The starting design is an antibody Fv modelled against a DUF982 domain-containing protein from Mesorhizobium, where it sits on a mostly helical surface.

Target sequence: MENPRFDNVITVRTDPAGGSITLADIAACTSFLLREWPGKRGDKHRAALQACSDASSGRKSADSARRAFVQAAREAGILINQ

Starting Fv: VH: QVQLQESGPGLVKPSETLSLTCTVSGFNINENELHWVRQAPGKGLEWLGVIYSNIFTKYNTPFTSRLTISVDTSKNQFSLKLSSVTAADTAVYYCARENDGLGLHWGQGTLVTVSS VL: EIVLTQSPDFQSVTPKEKVTITCRASQSVSNKLHWYQQKPDQSPKLLIKHVSQSMSGIPSRFSGSGSGTDFTLTINSLEAEDAATYYCQQDKNVPLTFGQGTKLEIK

Co-folded model of the target and the binder:
Amino acid sequence: MENPRFDNVITVRTDPAGGSITLADIAACTSFLLREWPGKRGDKHRAALQACSDASSGRKSADSARRAFVQAAREAGILINQ
Amino acid sequence: QVQLQESGPGLVKPSETLSLTCTVSGFNINENELHWVRQAPGKGLEWLGVIYSNIFTKYNTPFTSRLTISVDTSKNQFSLKLSSVTAADTAVYYCARENDGLGLHWGQGTLVTVSS
Amino acid sequence: EIVLTQSPDFQSVTPKEKVTITCRASQSVSNKLHWYQQKPDQSPKLLIKHVSQSMSGIPSRFSGSGSGTDFTLTINSLEAEDAATYYCQQDKNVPLTFGQGTKLEIK
Repeated sequence: MENPRFDNVITVRTDPAGGSITLADIAACTSFLLREWPGKRGDKHRAALQACSDASSGRKSADSARRAFVQAAREAGILINQ
Repeated sequence: QVQLQESGPGLVKPSETLSLTCTVSGFNINENELHWVRQAPGKGLEWLGVIYSNIFTKYNTPFTSRLTISVDTSKNQFSLKLSSVTAADTAVYYCARENDGLGLHWGQGTLVTVSS
Repeated sequence: EIVLTQSPDFQSVTPKEKVTITCRASQSVSNKLHWYQQKPDQSPKLLIKHVSQSMSGIPSRFSGSGSGTDFTLTINSLEAEDAATYYCQQDKNVPLTFGQGTKLEIK
């Protein structure tokens, strides 16, 4: 099973009215990047998706993907808690 | 203005590889999820898999050993290859695109018959 | 994998009557549920996205409602052209899954 979990969850904003979601593993981050991403899909978005794909295949660590996702969430202005 | 069109042989022999191409227009092929779905005669819809650019690919579990989906950006095409086909793979095959949960926009579909 | 179960499988309906089709998900799909209409020998056509958001050009007699695991497609005052098979579909998770379909016929 290629769904590494994080030691610490990530919290991101899902709407301007204050909705948020916590993301605890690679699968949740991948789904969010593909289906729920609220802004433009910039360079950090692409990098995060690549890192999540690499982590699910075992080519990179879950922590590497987590850090890439955090950077994408920061770029998009949706990062609440890491 | 979004358009998807499937093409490929309508008849494939058992044990051979079914190969289809979907030509797209009206959207950026690398910024959309590209899906394959099929429908056996008289049956419901069955999701086969998705590709997003050259980054992410996921196949429905029964097909993971036989299915390949790929993108050719220069031709505005993505493709499906399904190896080792049997009569059970006879179906109308649809390509479809999805962007950010907007639901699927479908091609016209193409019937592929697997027969000796 | 999320299983979607539609009800009924088949319904024969008199024109101008109200039709209700249900879709029940095996686990929450939030608002990631869509409805498609498929006429014979045609590809599916998206009617309603995100539970209740009608696509452009869809007659106002079509509406959707529900949340979480229980969803409904309603056709107020059925017309002859509405004879078709209707599918619900979720894209909360991969694999994407479809309900088994509901076939409507006109009496």

Every structure and binding outcome here is a computational prediction, and none has been measured. H: and L: mark the binder's heavy and light chains, and residues without a prefix belong to the target. Numbering is sequential along each chain.

H:E33 in CDR-H1 and H:E98 in CDR-H3 form salt bridges with target R35. In CDR-H2, H:Y52 rests against L34 and L49 and hydrogen-bonds to R41, while H:F56 covers T30 and L34. H:I55 lies against R46, L49 and Q50, with a backbone hydrogen bond to S53. Each trial modifies the parent sequence, meaning the best design so far.

## Trial 1: H:Y52Q + H:I55D

Both mutations make CDR-H2 more polar where it meets target L49 and its neighbours. According to the prediction, this variant binds worse than the parent sequence. It has no reliable pose, so new contacts are unknown, but losing the aromatic ring and the branched hydrocarbon plausibly costs hydrophobic packing.

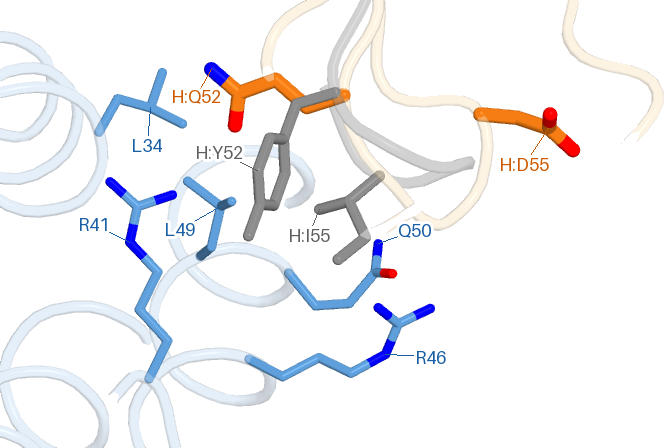
H:Y52Q + H:I55D laid onto the parent pose, with old side chains gray, new ones orange, and target L34, R41, R46, L49 and Q50 blue. Only one of the repeated predictions is pictured each time, with dashes for its possible hydrogen bonds; the text counts only contacts that most of the models share.

## Trial 2: H:E33K + H:Y52E

Lysine replaces a salt-bridge partner of R35, and glutamate replaces the ring against L34 and L49. Think of the pair as a predicted downgrade to binding. The variant cannot be placed with confidence. Repulsion from R35 and a charge beside the leucines are both possible causes.

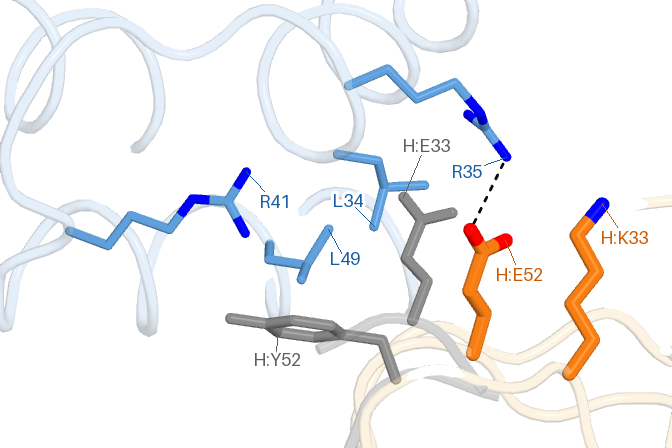
H:E33K + H:Y52E with target L34, R35, R41 and L49.

## Trial 3: H:Y52V + H:N99F + L:L96R

H:Y52 contacts L34, R41 and L49, H:N99 has no steady partner, and L:L96 in CDR-L3 grazes R35. With all three replaced, predicted affinity is lower than the parent's. The pose is uncertain. Valine lacks tyrosine's reach and hydroxyl, and the new arginine may repel R35, but these effects cannot be separated.

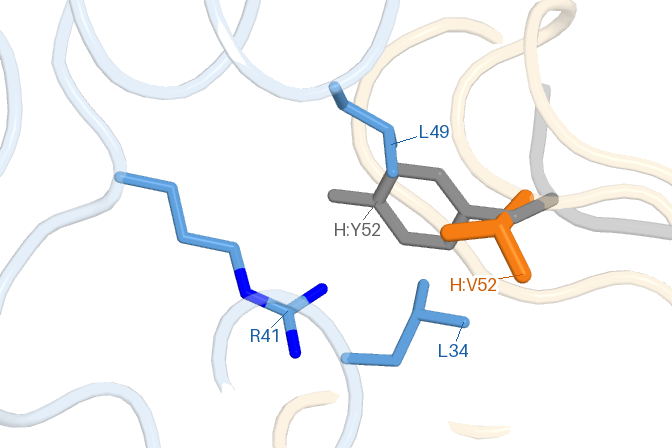
H:Y52V with target L34, R41 and L49.

## Trial 4: H:E31R + L:K32S

H:E31 in CDR-H1 makes no lasting contact, and L:K32 in CDR-L1 only brushes R35 and E36. The variant is computed to bind the target less strongly than the parent sequence. No dependable pose emerges, and the old contacts explain little. Trading an acid for arginine may be unfavorable near such an arginine-rich site.

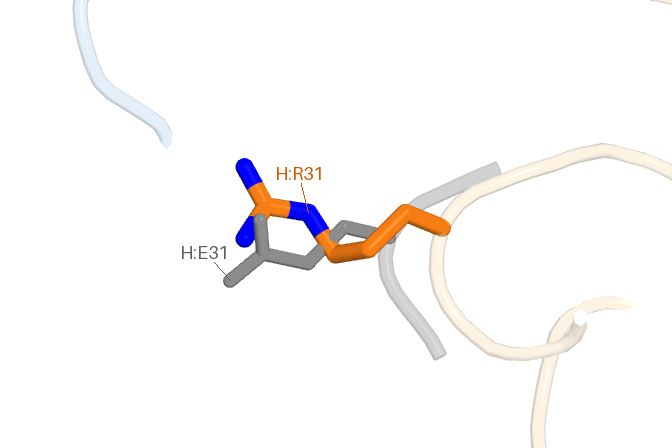
H:E31R, with no target residue close enough to be drawn.

## Trial 5: H:D100R + L:N93A

H:D100 in CDR-H3 lightly touches L34, R35 and R41, while L:N93 in CDR-L3 has no steady contact. This variant is likely a far better binder, and it becomes the parent sequence.

H:R100 hydrogen-bonds to the backbone of W37 and G39 in a target loop and lies against R41 despite their like charges. L:A93 just reaches R35. Elsewhere, H:E31 gains a backbone hydrogen bond to R41, and L:K32 a salt bridge with E36. Arginine's long reach and ability to donate hydrogen bonds to backbone carbonyls offer a plausible explanation, although L:N93A may contribute too.

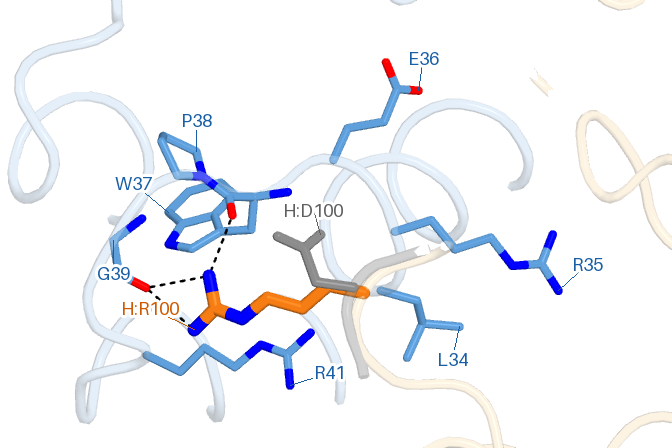
H:D100R with target L34 through G39 and R41.

## Trial 6: H:I55Q + L:A93E

H:I55 nestles against R46, L49 and Q50, and L:A93 skims R35. Predicted binding after these mutations is sharply reduced. There is no trustworthy pose to inspect. Glutamine may be too polar for the isoleucine's spot, and adding an acid near R35 does not rescue the pair.

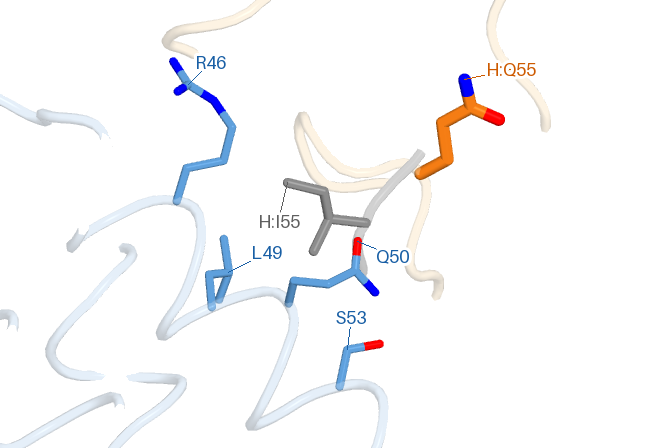
H:I55Q laid onto the parent pose, with target R46, L49, Q50 and S53.

## Trial 7: H:G101H + L:K92G

H:G101 in CDR-H3 has marginal contact with R35, as L:K92 in CDR-L3 does with S31 and R35. The prediction has this variant binding far worse than the parent sequence.

H:H101 hydrogen-bonds to R35 and E36, and both it and H:R100 press against R35. However, L:G92 has no steady contact, H:E33 comes off L34, and the L:K32 salt bridge to E36 disappears. The histidine's contacts may come at the expense of better ones, or the new glycine may loosen CDR-L3.

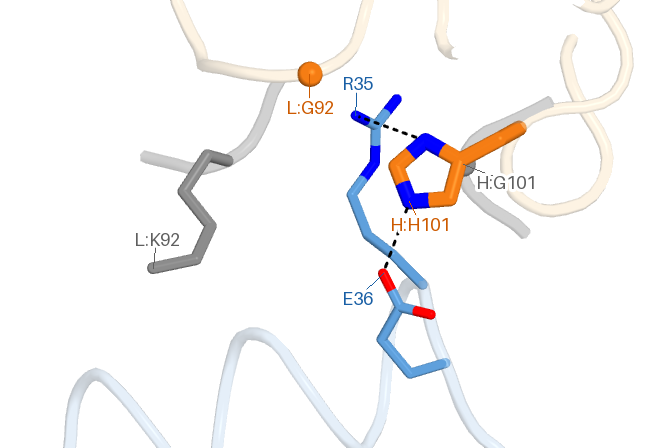
H:G101H + L:K92G with target R35 and E36.

## Trial 8: H:I55E + L:V94Y

Glutamate replaces the isoleucine against R46, L49 and Q50, and tyrosine replaces a CDR-L3 valine that grazes R35. Consider this a large downgrade to predicted binding. The Fv finds no well-defined placement. Although R46 might seem to invite an acid, this spot probably favors nonpolar packing, and the tyrosine's bulk could also hurt.

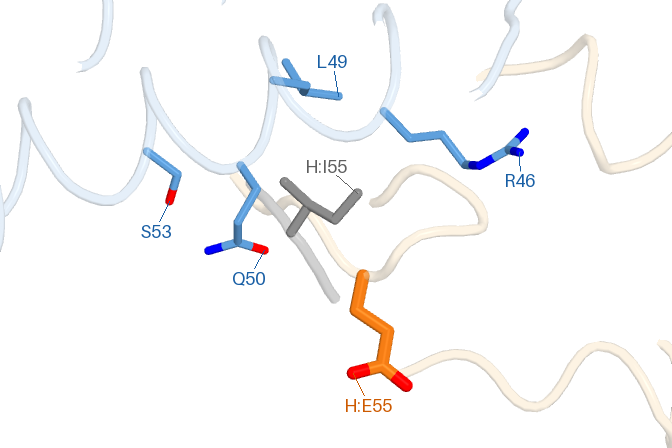
H:I55E with target R46, L49, Q50 and S53.

## Trial 9: H:N99S + H:R100Y

In the parent, H:N99 brushes R41, while H:R100 lies along R41 and bonds to the W37 and G39 backbone. The variant's computed affinity is much lower.

H:Y100 still leans on R41 but makes none of those backbone bonds, and H:S99 has no steady partner. A new hydrogen bond from H:N54 to R46 does not compensate. This suggests that arginine supplies more than bulk, though the serine's effect is not isolated.

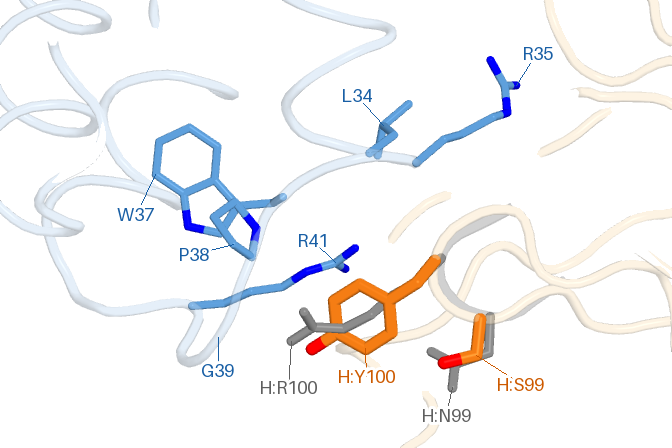
H:N99S + H:R100Y with target L34, R35, W37, P38, G39 and R41.

## Trial 10: H:I55P + L:D91E + L:V94L

H:I55 contacts the helix running from R46 to S53. In CDR-L3, L:D91 rests on R35 with a backbone hydrogen bond, and L:V94 grazes the same arginine. This variant is modelled to bind much less strongly than the parent sequence.

The light chain gains contacts: L:E91 forms a salt bridge with R35, L:L94 sits against R35, and L:K92 makes a backbone hydrogen bond to S31. H:P55, however, keeps only a glancing touch on Q50. Proline restricts the backbone and lacks an amide hydrogen, so disruption of CDR-H2 may outweigh those additions.

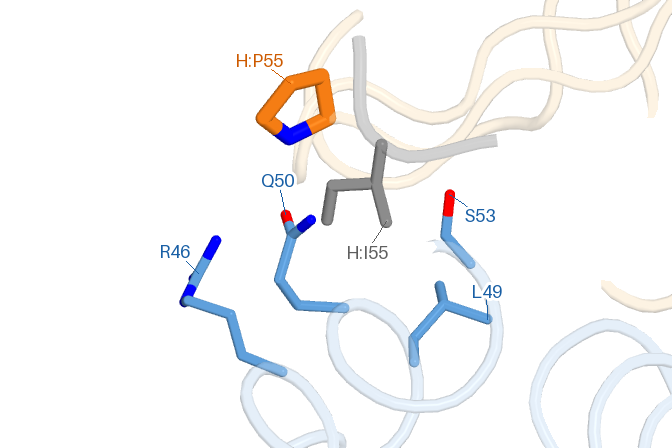
H:I55P with target R46, L49, Q50 and S53.

## Trial 11: H:G101E + L:D91W

Both original residues face R35, H:G101 loosely and L:D91 through packing and a backbone hydrogen bond. The result is likely a much poorer binder than the parent sequence. The new residues keep the same kinds of contact, while H:E31 loses its backbone bond to R41. Contacts alone do not explain so large a drop, though crowding around R35 is possible.

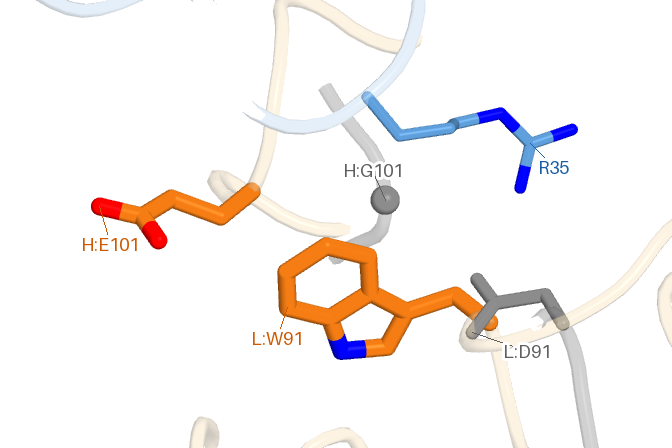
H:G101E + L:D91W with target R35.

## Trial 12: H:I55L + L:D91N

These chemically conservative mutations alter the isoleucine against R46, L49 and Q50 and the aspartate against R35. Binding afterwards is expected to be greatly reduced.

The pose shifts. H:L55 only skims R46, H:Y52 loses its contacts with R41 and L49, and H:F56 leaves T30, although L:N91 hydrogen-bonds to R35. Isoleucine's branching may matter for seating CDR-H2, and removing a negative charge beside R35 may also contribute.

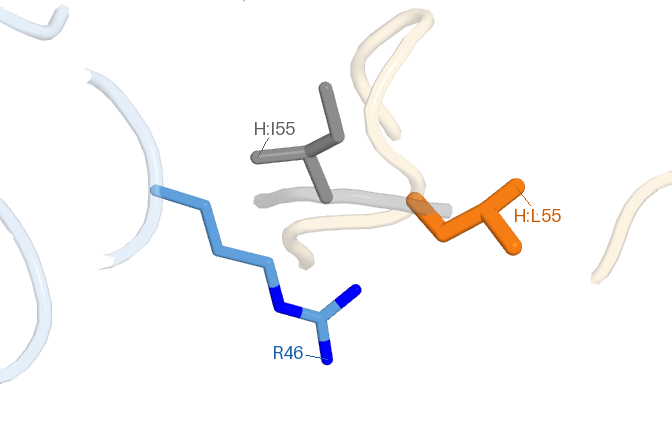
H:I55L with target R46, the old binder laid onto the new pose.

## Trial 13: H:F56L + H:L102Q

H:F56 covers T30 and L34, while H:L102 in CDR-H3 has no steady target contact. Think of this pair as a predicted upgrade to binding, and both mutations enter the parent sequence.

H:L56 now rests against S53, and H:K58 gains a hydrogen bond to target S56. H:Q102 stays out of steady contact. The smaller leucine may let CDR-H2 settle more comfortably, but an indirect effect of the glutamine is also possible.

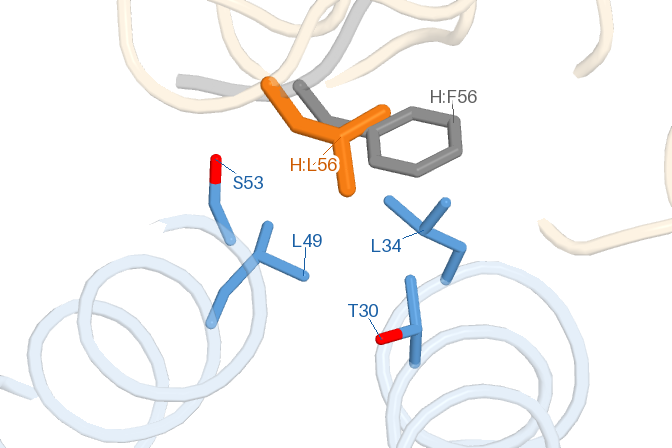
H:F56L with target T30, L34, L49 and S53.

## Trial 14: H:E31N + H:G101N

H:E31 has a backbone hydrogen bond to R41, and H:G101 lightly touches L34 and R35. With asparagine at both positions, predicted affinity is far below the parent's.

H:N31 loses that bond, and H:N101 only grazes R35. H:L56 gains packing with T30 and L:K92 a salt bridge with E36, but the H:K58 bond to S56 goes, as does the packing of H:E33 with R35 and L:K32 with E36. Each replacement of H:G101 so far accompanies a large drop, suggesting a need for glycine's size or flexibility, though none is tested alone.

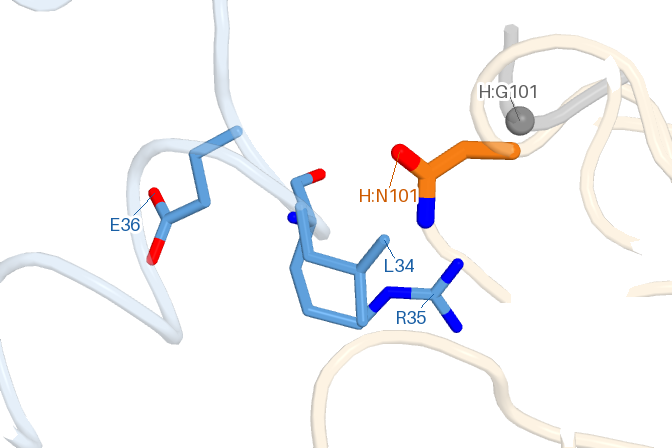
H:G101N with target L34, R35 and E36, the old binder laid onto the new pose.

## Trial 15: H:E33A + H:L56F + H:R100D

H:E33 lies against L34 and R35 and forms a salt bridge with the latter. H:L56, against S53, and H:R100, against the target loop, both revert to their starting residues. According to the prediction, the variant binds far worse than the parent sequence.

H:A33 has no steady contact, H:E98 trades its R35 salt bridge for packing, and H:K58 loses S56. H:F56 covers T30, L34 and L49, while H:D100 forms a salt bridge with R41. That charge pair apparently cannot make up for the lost R35 salt bridges and bonds to the loop backbone.

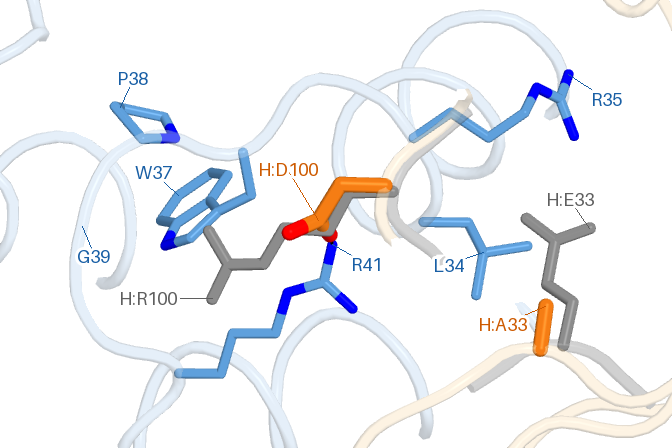
H:E33A + H:R100D with target L34, R35, W37, P38, G39 and R41.

## Trial 16: H:E31R + H:Y52D

Both original residues hydrogen-bond to R41, and H:Y52 also covers L34 and L49. The variant is computed to bind much less strongly than the parent sequence. Its placement is too uncertain to assign contacts. Aspartate is probably a poor partner for the leucines, and the added arginine could repel R41.

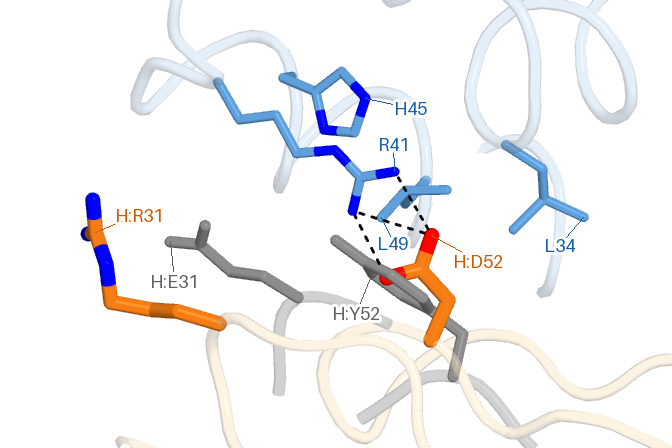
H:E31R + H:Y52D with target L34, R41, H45 and L49.

## Trial 17: H:N99Y + L:V29I + L:P95A

These residues sit in CDR-H3, CDR-L1 and CDR-L3 respectively, and none consistently touches the target. The variant is likely a better binder, and it becomes the parent sequence.

The new residues make no steady contact either, but the CDR-L3 interface grows. L:K92 and L:A93 gain backbone hydrogen bonds to S31 and R35 respectively, and L:V94 settles against T30. Meanwhile, H:K58 loses its bond to S56, and H:R100 its bond to W37. Removing the proline may let CDR-L3 fit more closely, though no single mutation can take the credit.

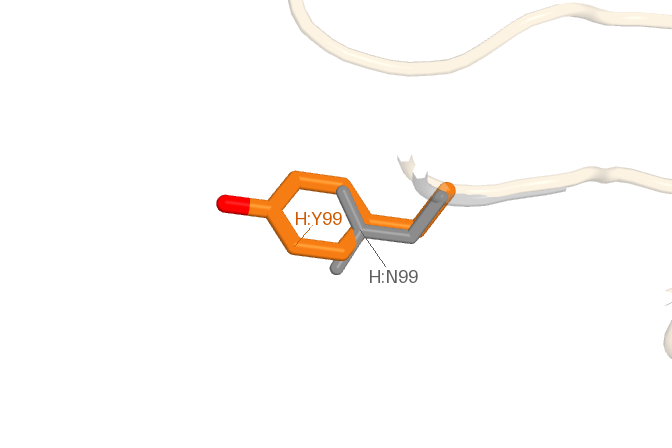
H:N99Y, with no target residue near enough to show.

## Trial 18: H:Y52R + L:D91G + L:V94Y

H:Y52 contacts L34, R41 and L49. L:D91 rests on R35, L:V94 rests on T30, S31 and L34, and both have backbone hydrogen bonds to R35. Predicted binding after these mutations is greatly reduced.

H:R52 keeps L34 but puts positive charge beside R41. L:G91 retains only the backbone bond, while L:Y94 lies against S31, L34 and R35 without its hydrogen bond. H:L56 picks up T30 and L49. Charge repulsion and a poorer CDR-L3 fit are both reasonable suspects.

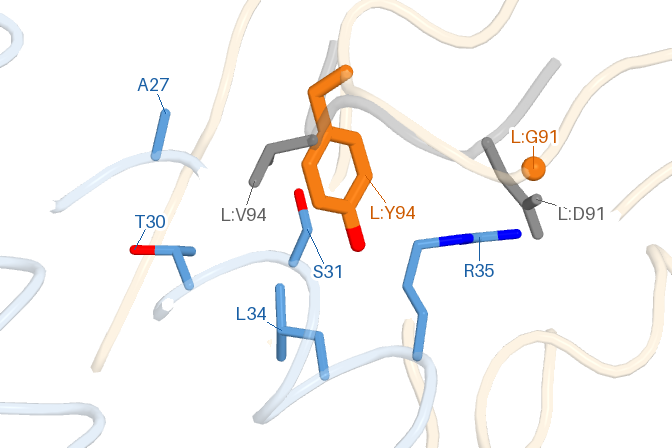
L:D91G + L:V94Y with target A27, T30, S31, L34 and R35.

## What the predictions favor

The best design overall is the trial 17 variant, predicted to bind far better than the start and with a confidently modelled interface. It carries H:F56L + H:N99Y + H:D100R + H:L102Q + L:V29I + L:N93A + L:P95A.

Final Fv: VH: QVQLQESGPGLVKPSETLSLTCTVSGFNINENELHWVRQAPGKGLEWLGVIYSNILTKYNTPFTSRLTISVDTSKNQFSLKLSSVTAADTAVYYCAREYRGQGLHWGQGTLVTVSS VL: EIVLTQSPDFQSVTPKEKVTITCRASQSISNKLHWYQQKPDQSPKLLIKHVSQSMSGIPSRFSGSGSGTDFTLTINSLEAEDAATYYCQQDKAVALTFGQGTKLEIK

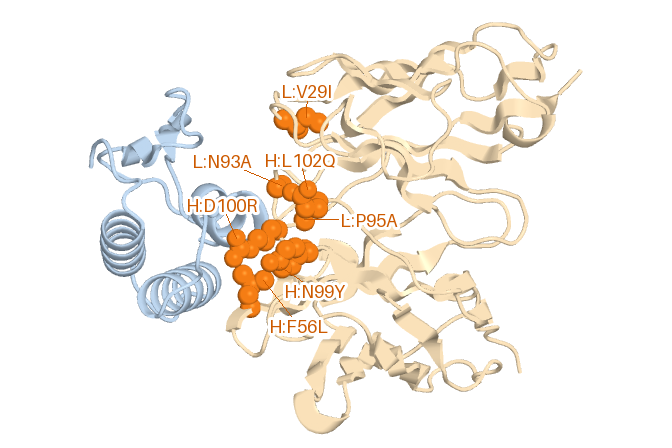
The whole final complex, with the target pale blue, the binder pale orange and side chains that differ from the start as orange spheres.

Because the mutations come in groups, preferences at single positions are inferences. Around target R35, the predictions favor acids at H:E33 and H:E98, supported by backbone hydrogen bonds at L:D91, L:A93 and L:V94. Nearby, L:K32 supplies a positive partner for E36, and L:K92 has a backbone bond to S31. At the target loop, they favor a long hydrogen-bond donor, H:R100, reaching the G39 backbone while H:E31 bonds to R41.

On the helices, they favor well-fitted, largely nonpolar side chains: aromatic H:Y52 across L34 and L49, beta-branched H:I55 against R46, L49 and Q50, H:L56 beside S53, and compact L:V94 against T30, S31 and L34.

The predictions argue against replacing H:Y52 or H:I55, removing the acids at H:E31 and H:E33, enlarging H:G101, or altering L:D91. Extra contacts with R35 are unlikely to pay if they cost the packing and backbone bonds already in place.